A helical minibinder against the chaperone Skp

The binder in this study covers a surface of Skp, a bacterial chaperone for outer membrane proteins, that is built partly from helices and partly from loops. Hydrocarbon, polar and charged side chains all lie within it.

The target sequence is: MKKFILPLVVFFVSLSAMAQSKVGTIDSDLVIASLDEVAQVQKDLEAYGADLDRQFKELVSKYQAAVEAYQKVEATATEDDKKKKQEEIVGMEQDIQRFRQNSQGLIQIKQNELMQPLYQKVGQALDAVAREQNYTQVLTLNAGVAYFDPALDITDDVAKKLGVTLKSGEETGGQ

The starting design, a helical minibinder of 68 residues, is: MNIPELIRQLQDYAKGNPEAERRVAKLKQRAEEIAAAGLQPGARFKLKIEMHAELSALWRQRNAEEQQ

Computed backbone of the complex, before any changes:
């Protein structure tokens, strides 16, 4: 009777093994950071920021000129003229504040647009590696993950698929 | 993840490793310099890239030590 029970247990274990999940991990941020296109994204953001900075400096320059013009005529101007110039100066201050706030949002939108092709490129390589190695799920690593099995981490395989060398903090600091 | 959160996690993972703590302190100093300089989206982007790479290196080092 024990002989018949043992073969049946082996059979059920084999069936369970065929239905197993395989869950991997990827540090997708590191893979993205290692793409050659990152240098161009940085360059494009520098250019975009420089253009926004030029526009901001123009607003400040116009404001400073308006303040100086008011100071030159303050002692001799009518009360109506002084009030109009003060209102203009207040409006310029508000424009400067709005531009600063808007610029931060515009930079974030621009960065997201520039990064979209990089996300797509990594996602395609991730999908290819996961299918080739029969992963059912691949989870994104982040600093909150307490443990992962290096044998199930596909970060290096995805980098290899993309033809890139994973960066370290030391290597990126020289550019 | 935003730069303040990255700094907090970097400091946590570097704790007890003086060389890593020095590297993280340099990254934090650069973050402060960039913030003081105004709109620096290229420099901020580069710094975030470097912070992520450093954080990944610290994760991998800690995980490798736990496997030994």
């Amino acid at each position: 009777m024990k002989k018949f029970i043992l073969p049946l247990v082996v059979f059920f274990v084999s069936l369970s093994a065929m239905a197993q999940s395989k869950v991997g991990t990827i540090d997708s941020d590191l893979v993205i950071a290692s793409l050659d296109e990152v240098a161009q994204v940085q360059k494009d953001l520098e250019a975009y920021g420089a253009d926004l900075d030029r526009q901001f400096k123009e607003l400040v320059s116009k404001y400073q000129a308006a303040v100086e013009a008011y100071q030159k005529v303050e002692a001799t101007a009518t009360e109506d003229d002084k009030k109009k110039k003060q209102e203009e100066i207040v409006g310029m201050e508000q424009d400067i504040q709005r531009f600063r706030q808007n610029s931060q949002g515009l930079i974030q939108i621009k960065q997201n647009e520039l990064m979209q092709p990089l996300y797509q490129k990594v996602g395609q390589a991730l999908d290819a590696v996961a299918r080739e190695q029969n992963y059912t799920q691949v989870l994104t690593l982040n600093a909150g993950v307490a443990y992962f099995d290096p044998a199930l981490d596909i970060t290096d395989d995805v980098a290899k698929k993309l033809g890139v060398t994973l960066k370290s903090g030391e290597e990126t600091g020289g550019q | 993840m935003n730069i303040p959160e990255l700094i907090r996690q970097l400091q946590d993972y570097a704790k007890g490793n003086p060389e890593a703590e020095r590297r993280v302190a340099k990254l934090k100093q650069r973050a402060e310099e960039i913030a003081a300089a105004g709109l620096q989206p290229g420099a901020r982007f580069k710094l975030k890239i470097e912070m992520h790479a450093e954080l990944s290196a610290l994760w991998r080092q800690r995980n490798a030590e736990e496997q030994q």

All structures here are predicted, and every judgment of binding is inferred from them rather than measured. Each trial alters the working design, meaning the best variant so far, and is compared with it.

The first trial makes the substitution R60V in the binder's third helix, and the modelled variant seems a weaker binder. Neither it nor the starting design can be placed reliably on Skp, so contacts cannot explain the difference. Arg60 stays.

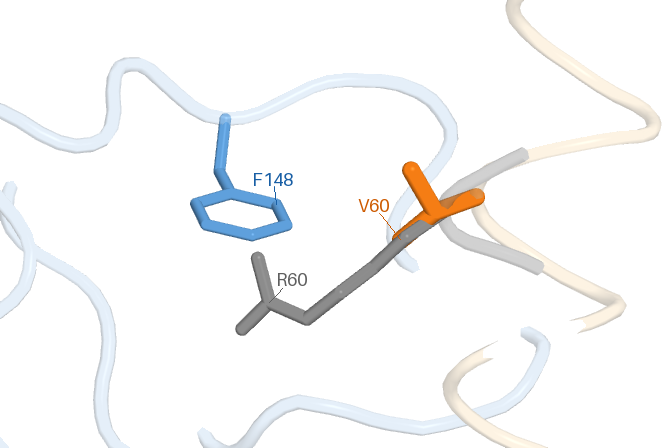
R60V near Skp Phe148, with the old binder laid onto the new pose, the old side chain in gray, the new one in orange and target residues in blue. Each close-up shows one of several predicted models, with close polar atoms joined by dashes; the text counts only contacts that most of the models share.

The paired substitutions F45G and I49Q, also in the third helix, leave the predicted hold on the target looser. Both remove hydrophobic surface, and glycine tends to destabilize helices, but with no dependable pose and two changes at once the cause remains open. Neither is kept.

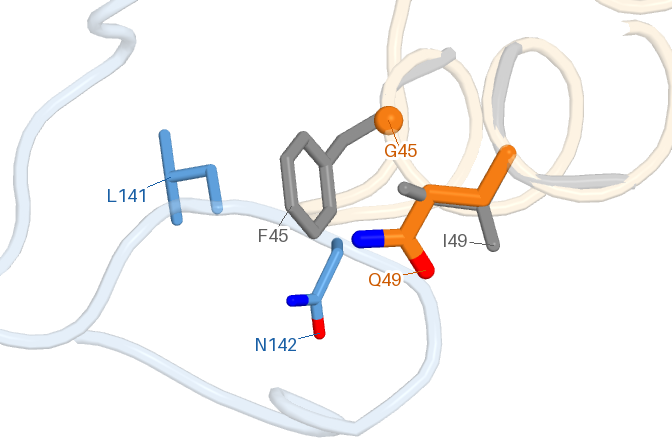
F45G and I49Q, with the old binder laid onto the new pose and Skp Leu141 and Asn142 drawn.

After A53V, in the middle of the same helix, predicted affinity stands far above that of the starting design. The binder now takes a well-defined position, with Val53 resting against Leu30, Lys167 and Ser168 of Skp. The branched side chain plausibly fills space that the methyl group of alanine cannot reach. This variant becomes the working design.

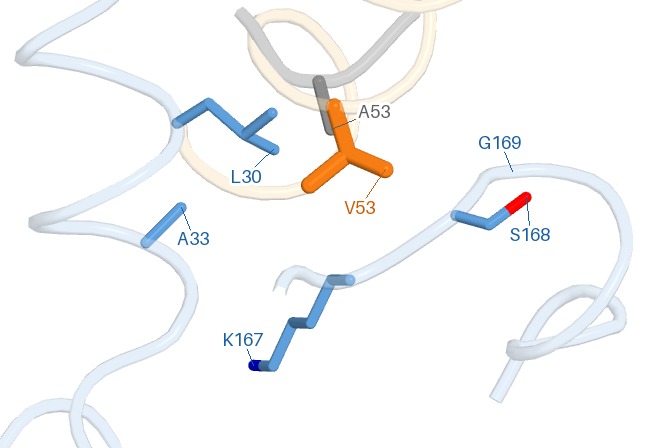
A53V among Skp Leu30, Ala33, Lys167, Ser168 and Gly169.

Variant L39K has a much lower computed affinity than the working design. Leu39, in the loop before the binder's third helix, lies against Skp Leu52 and Ile107, whereas the lysine variant finds no convincing placement. A charged group is probably a poor partner for these hydrocarbon side chains, and leucine is retained.

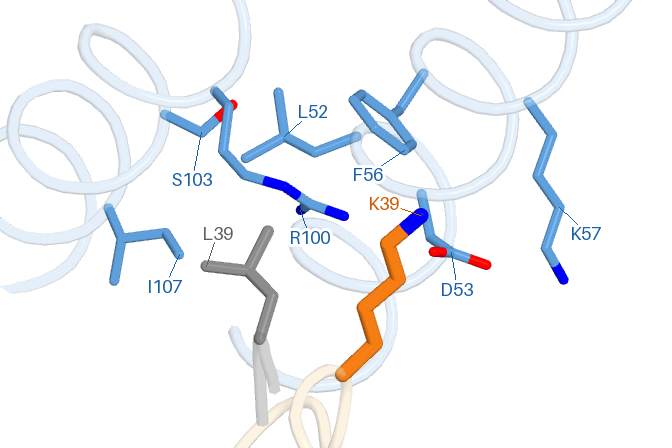
L39K laid onto the earlier pose, near Skp Leu52, Phe56, Arg100, Ser103 and Ile107.

According to the model, Q9H in the first helix probably leaves recognition of the target intact. Gln9 only grazes Skp Ala143. Histidine makes fuller contact with it, while elsewhere the binder's Arg60 loses a hydrogen bond to Skp Thr155. These changes may cancel, or both may matter little. The substitution is not adopted.

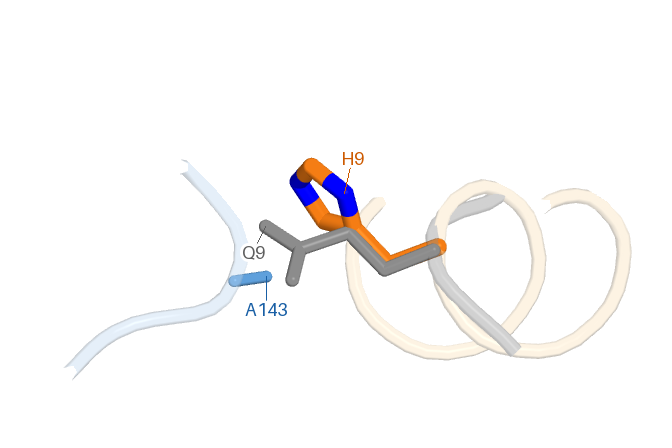
Q9H beside Skp Ala143.

The variant carrying A43E and I49M, modelled with the target, appears to be a stronger binder. Both sites are in the third helix. Met49 meets Skp Ala33 and Val38 as isoleucine does, and its flexible chain may fit them more comfortably. Ala43 has no lasting contact, while Glu43 comes near Skp Glu46, a pairing of like charges that would ordinarily be unfavorable. The contacts offer no clear explanation, and neither substitution can be credited alone. Both enter the working design.

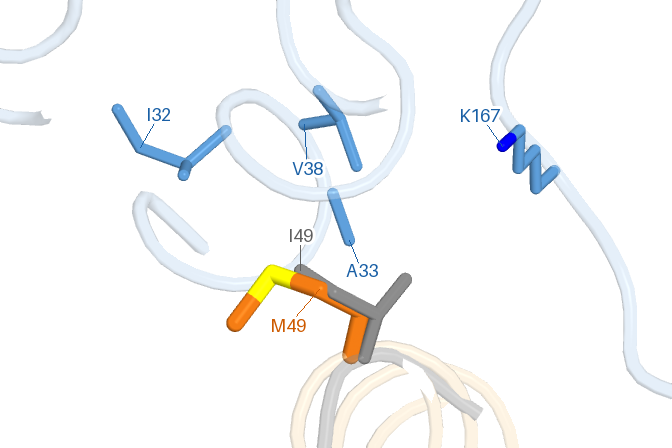
I49M with Skp Ile32, Ala33, Val38 and Lys167.

F45S leaves the binder's computed grip far looser. Phe45, early in the third helix, nestles among Val38, Val41, Gln42, Leu45, Gln111 and Met115 on the helices of Skp. With serine there, the complex has no reliable geometry. A small polar side chain presumably cannot replace the ring on this largely hydrophobic patch, and Phe45 stays.

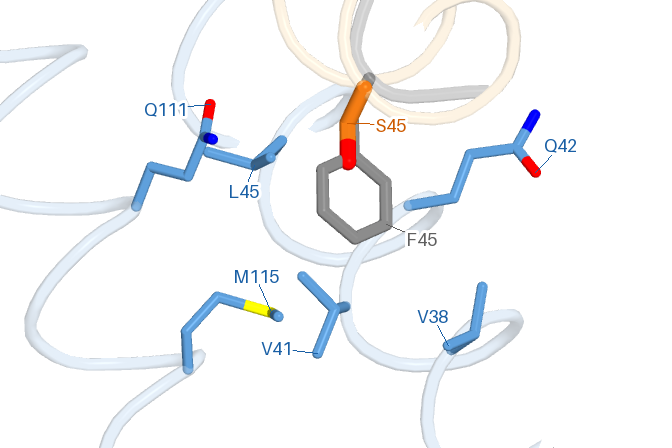
F45S laid onto the earlier pose, among Skp Val38, Val41, Gln42, Leu45, Gln111 and Met115.

With F45Y, expected affinity falls far below that of the working design. Tyrosine keeps most of the ring's neighbors but loses Skp Val38. The binder's Met49 also parts from Val38, and its Glu43 no longer lies near Skp Glu46. The added hydroxyl may be hard to bury, shifting this end of the helix. Read alongside serine, the result suggests that the site needs a side chain both large and nonpolar. Phenylalanine remains.

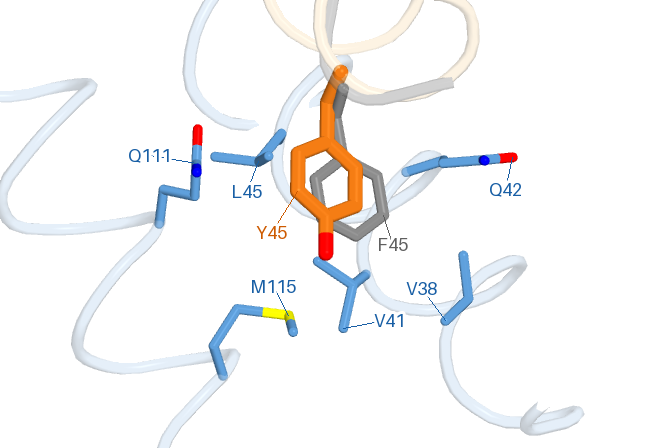
F45Y among Skp Val38, Val41, Gln42, Leu45, Gln111 and Met115.

The variant combining P41F and V53Y shows much lower predicted affinity. Pro41, at the head of the third helix, touches Skp Leu45, Gly49 and Ile107, of which phenylalanine keeps only Ile107. Tyr53 still meets Skp Leu30 and Lys167 but loses Ser168, and the binder's Ser56 comes away from Leu30. The larger rings may prop the surfaces apart, although their separate effects are unknown. Both are set aside.

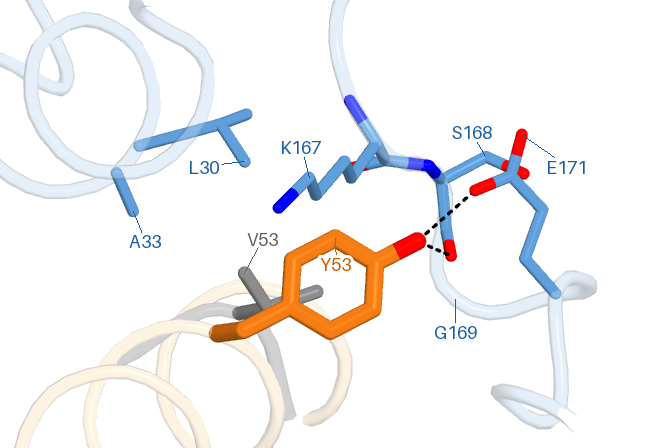
V53Y near Skp Leu30, Ala33, Lys167, Ser168, Gly169 and Glu171.

R60V, now made in the current working design, is predicted to impair recognition severely. Here Arg60 forms a salt bridge with Skp Asp153 and a hydrogen bond to Thr155. Valine is short and uncharged, can offer neither, and leaves the binder without a trustworthy pose. Since the Q9H variant loses the hydrogen bond at no evident cost, the salt bridge may be the more important interaction. Arginine is kept.

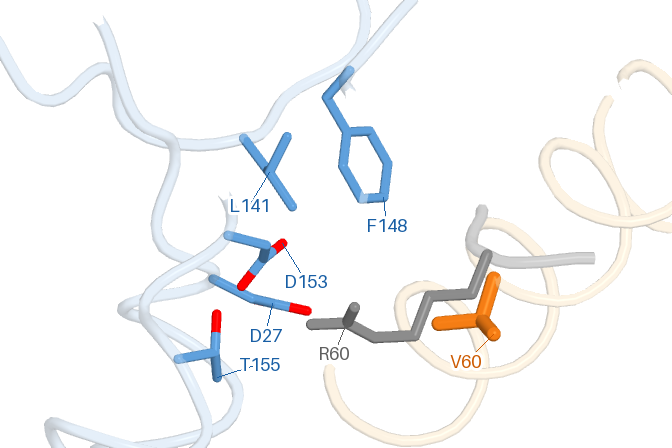
R60V laid onto the earlier pose, with Skp Asp27, Leu141, Phe148, Asp153 and Thr155.

The modelled W59Y variant seems no different as a binder. Trp59, late in the third helix, leans on Leu141 and Asn142 in a loop of Skp. Tyrosine preserves these contacts, reaches Phe148, and forms hydrogen bonds to the target's backbone at Asn142 and Val145. Such bonds replace others made with water, which may be why they bring no clear gain. The working design is unchanged.

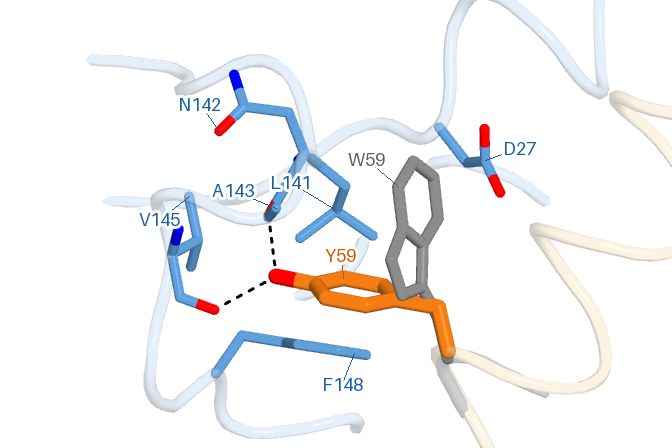
W59Y with Skp Asp27, Leu141, Asn142, Ala143, Val145 and Phe148.

At the same position, W59R leaves the predicted hold tighter. Like tryptophan, arginine lies along Skp Leu141 and Asn142, but its charged tip also forms a salt bridge with Skp Asp27. Neither aromatic residue can complement that charge, which is the likely source of the advantage. Arg59 joins the working design.

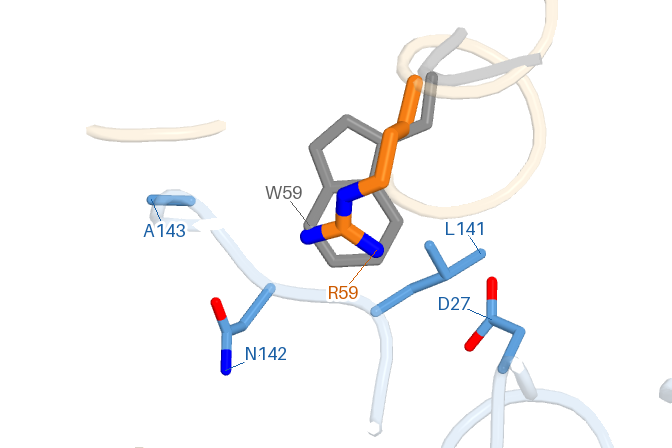
W59R with Skp Asp27, Leu141, Asn142 and Ala143.

After S56D, one helical turn away, computed affinity stands far below that of the working design. Ser56 forms a hydrogen bond with Skp Asp27 and touches Leu30. Aspartate keeps the Leu30 contact but sets a negative charge beside Asp27 in place of the bond, and the binder's Arg59 loses contact with Skp Asn142. Repulsion between the carboxylates is a reasonable explanation. Serine stays.

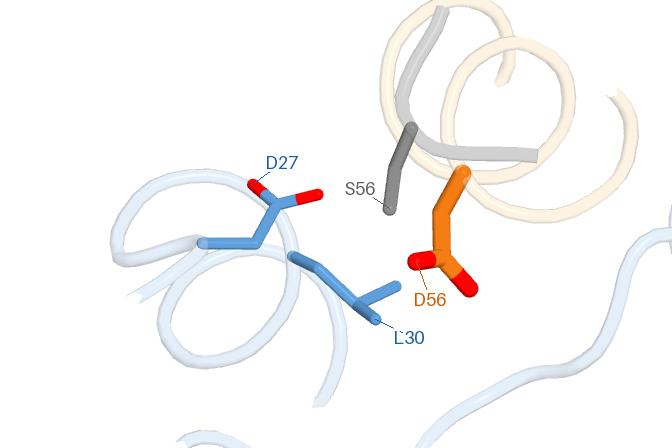
S56D beside Skp Asp27 and Leu30.

Variant K48L is similar to the working design in predicted affinity. Although the position belongs to the third helix, lysine and leucine alike only brush Skp Gln111. Extra hydrophobicity probably has little to act on here, and Lys48 is retained.

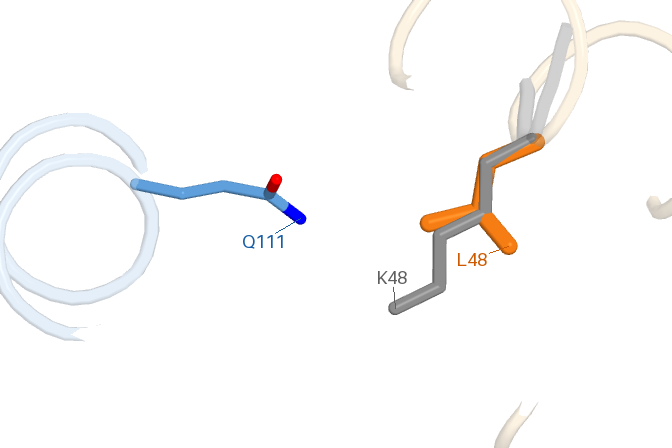
K48L beside Skp Gln111.

In the model, R23K in the second helix probably leaves recognition as it is. Arginine skims Skp Glu170 and Glu171, and lysine makes similarly faint contact with Gly169 and Gly173. The binder's Arg59 loses its contact with Skp Asn142 without apparent penalty. The result fits an exchange that preserves charge at the rim of the interface, and it is not carried forward.

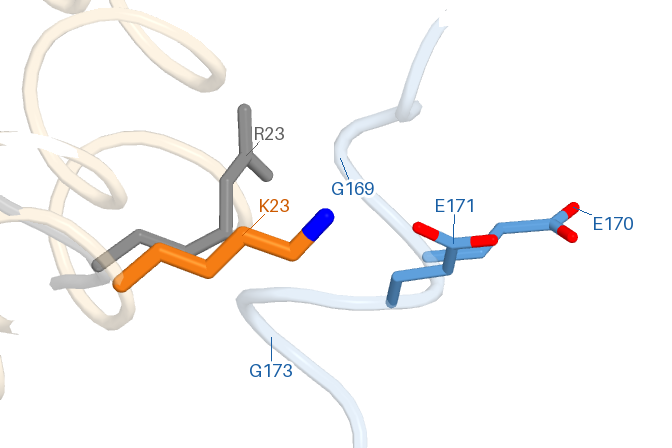
R23K near Skp Gly169, Glu170, Glu171 and Gly173.

The K46R variant, modelled in complex, appears neither stronger nor weaker. From the third helix, either side chain rests against Skp Gln42, and since both are long and positively charged they probably serve equally well. Lys46 stays.

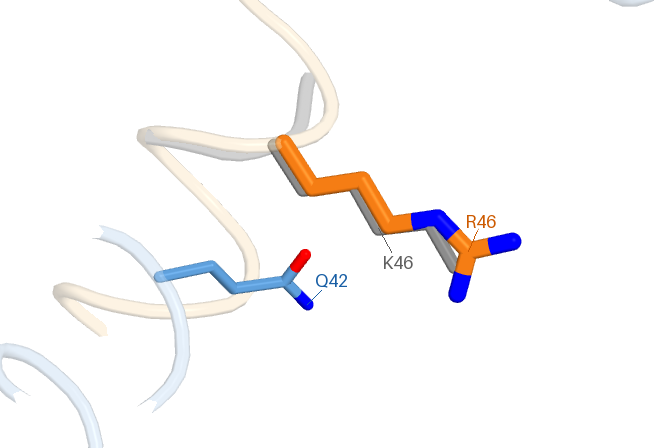
K46R beside Skp Gln42.

The best design of the series carries A43E, I49M, A53V and W59R. It is predicted to bind far better than the starting design, through a confidently modelled interface.

Its sequence is: MNIPELIRQLQDYAKGNPEAERRVAKLKQRAEEIAAAGLQPGERFKLKMEMHVELSALRRQRNAEEQQ

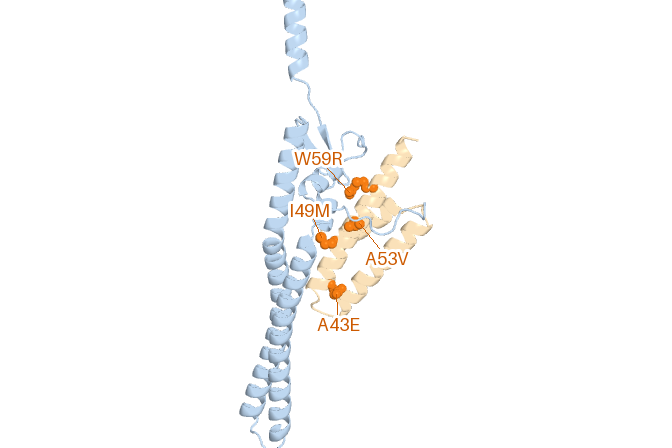
The whole final complex, with Skp in pale blue, the binder in pale orange and the side chains that differ from the start as orange spheres.

The predictions favor a binder that lays one long helix across Skp, with mainly hydrophobic contacts at one end and polar ones toward the other. At the hydrophobic end, the binder's Leu39 and Pro41 cover the region around Skp Ile107, and Phe45 sets a nonpolar ring among Skp Val38, Val41, Leu45 and Met115. Met49, favored in combination with Glu43, covers Skp Ala33 and Val38, while position 53 benefits from a compact, branched valine against Skp Leu30. Farther along, acidic residues of the target call for hydrogen bond donors and positive charges: Ser56 and Arg59 for Skp Asp27, and Arg60 for Skp Asp153. The binder's His52 also meets Skp Asp29, and its Asn63 and Gln67 reach the target loop bearing Tyr147 and Phe148, though no trial tests them.

The same predictions disfavor lysine at binder position 39, serine or tyrosine at 45, bulky rings at 41 and 53 together, a negative charge at 56, and the loss of arginine at 60. The substitutions tried at 9, 23, 46 and 48 make little computed difference.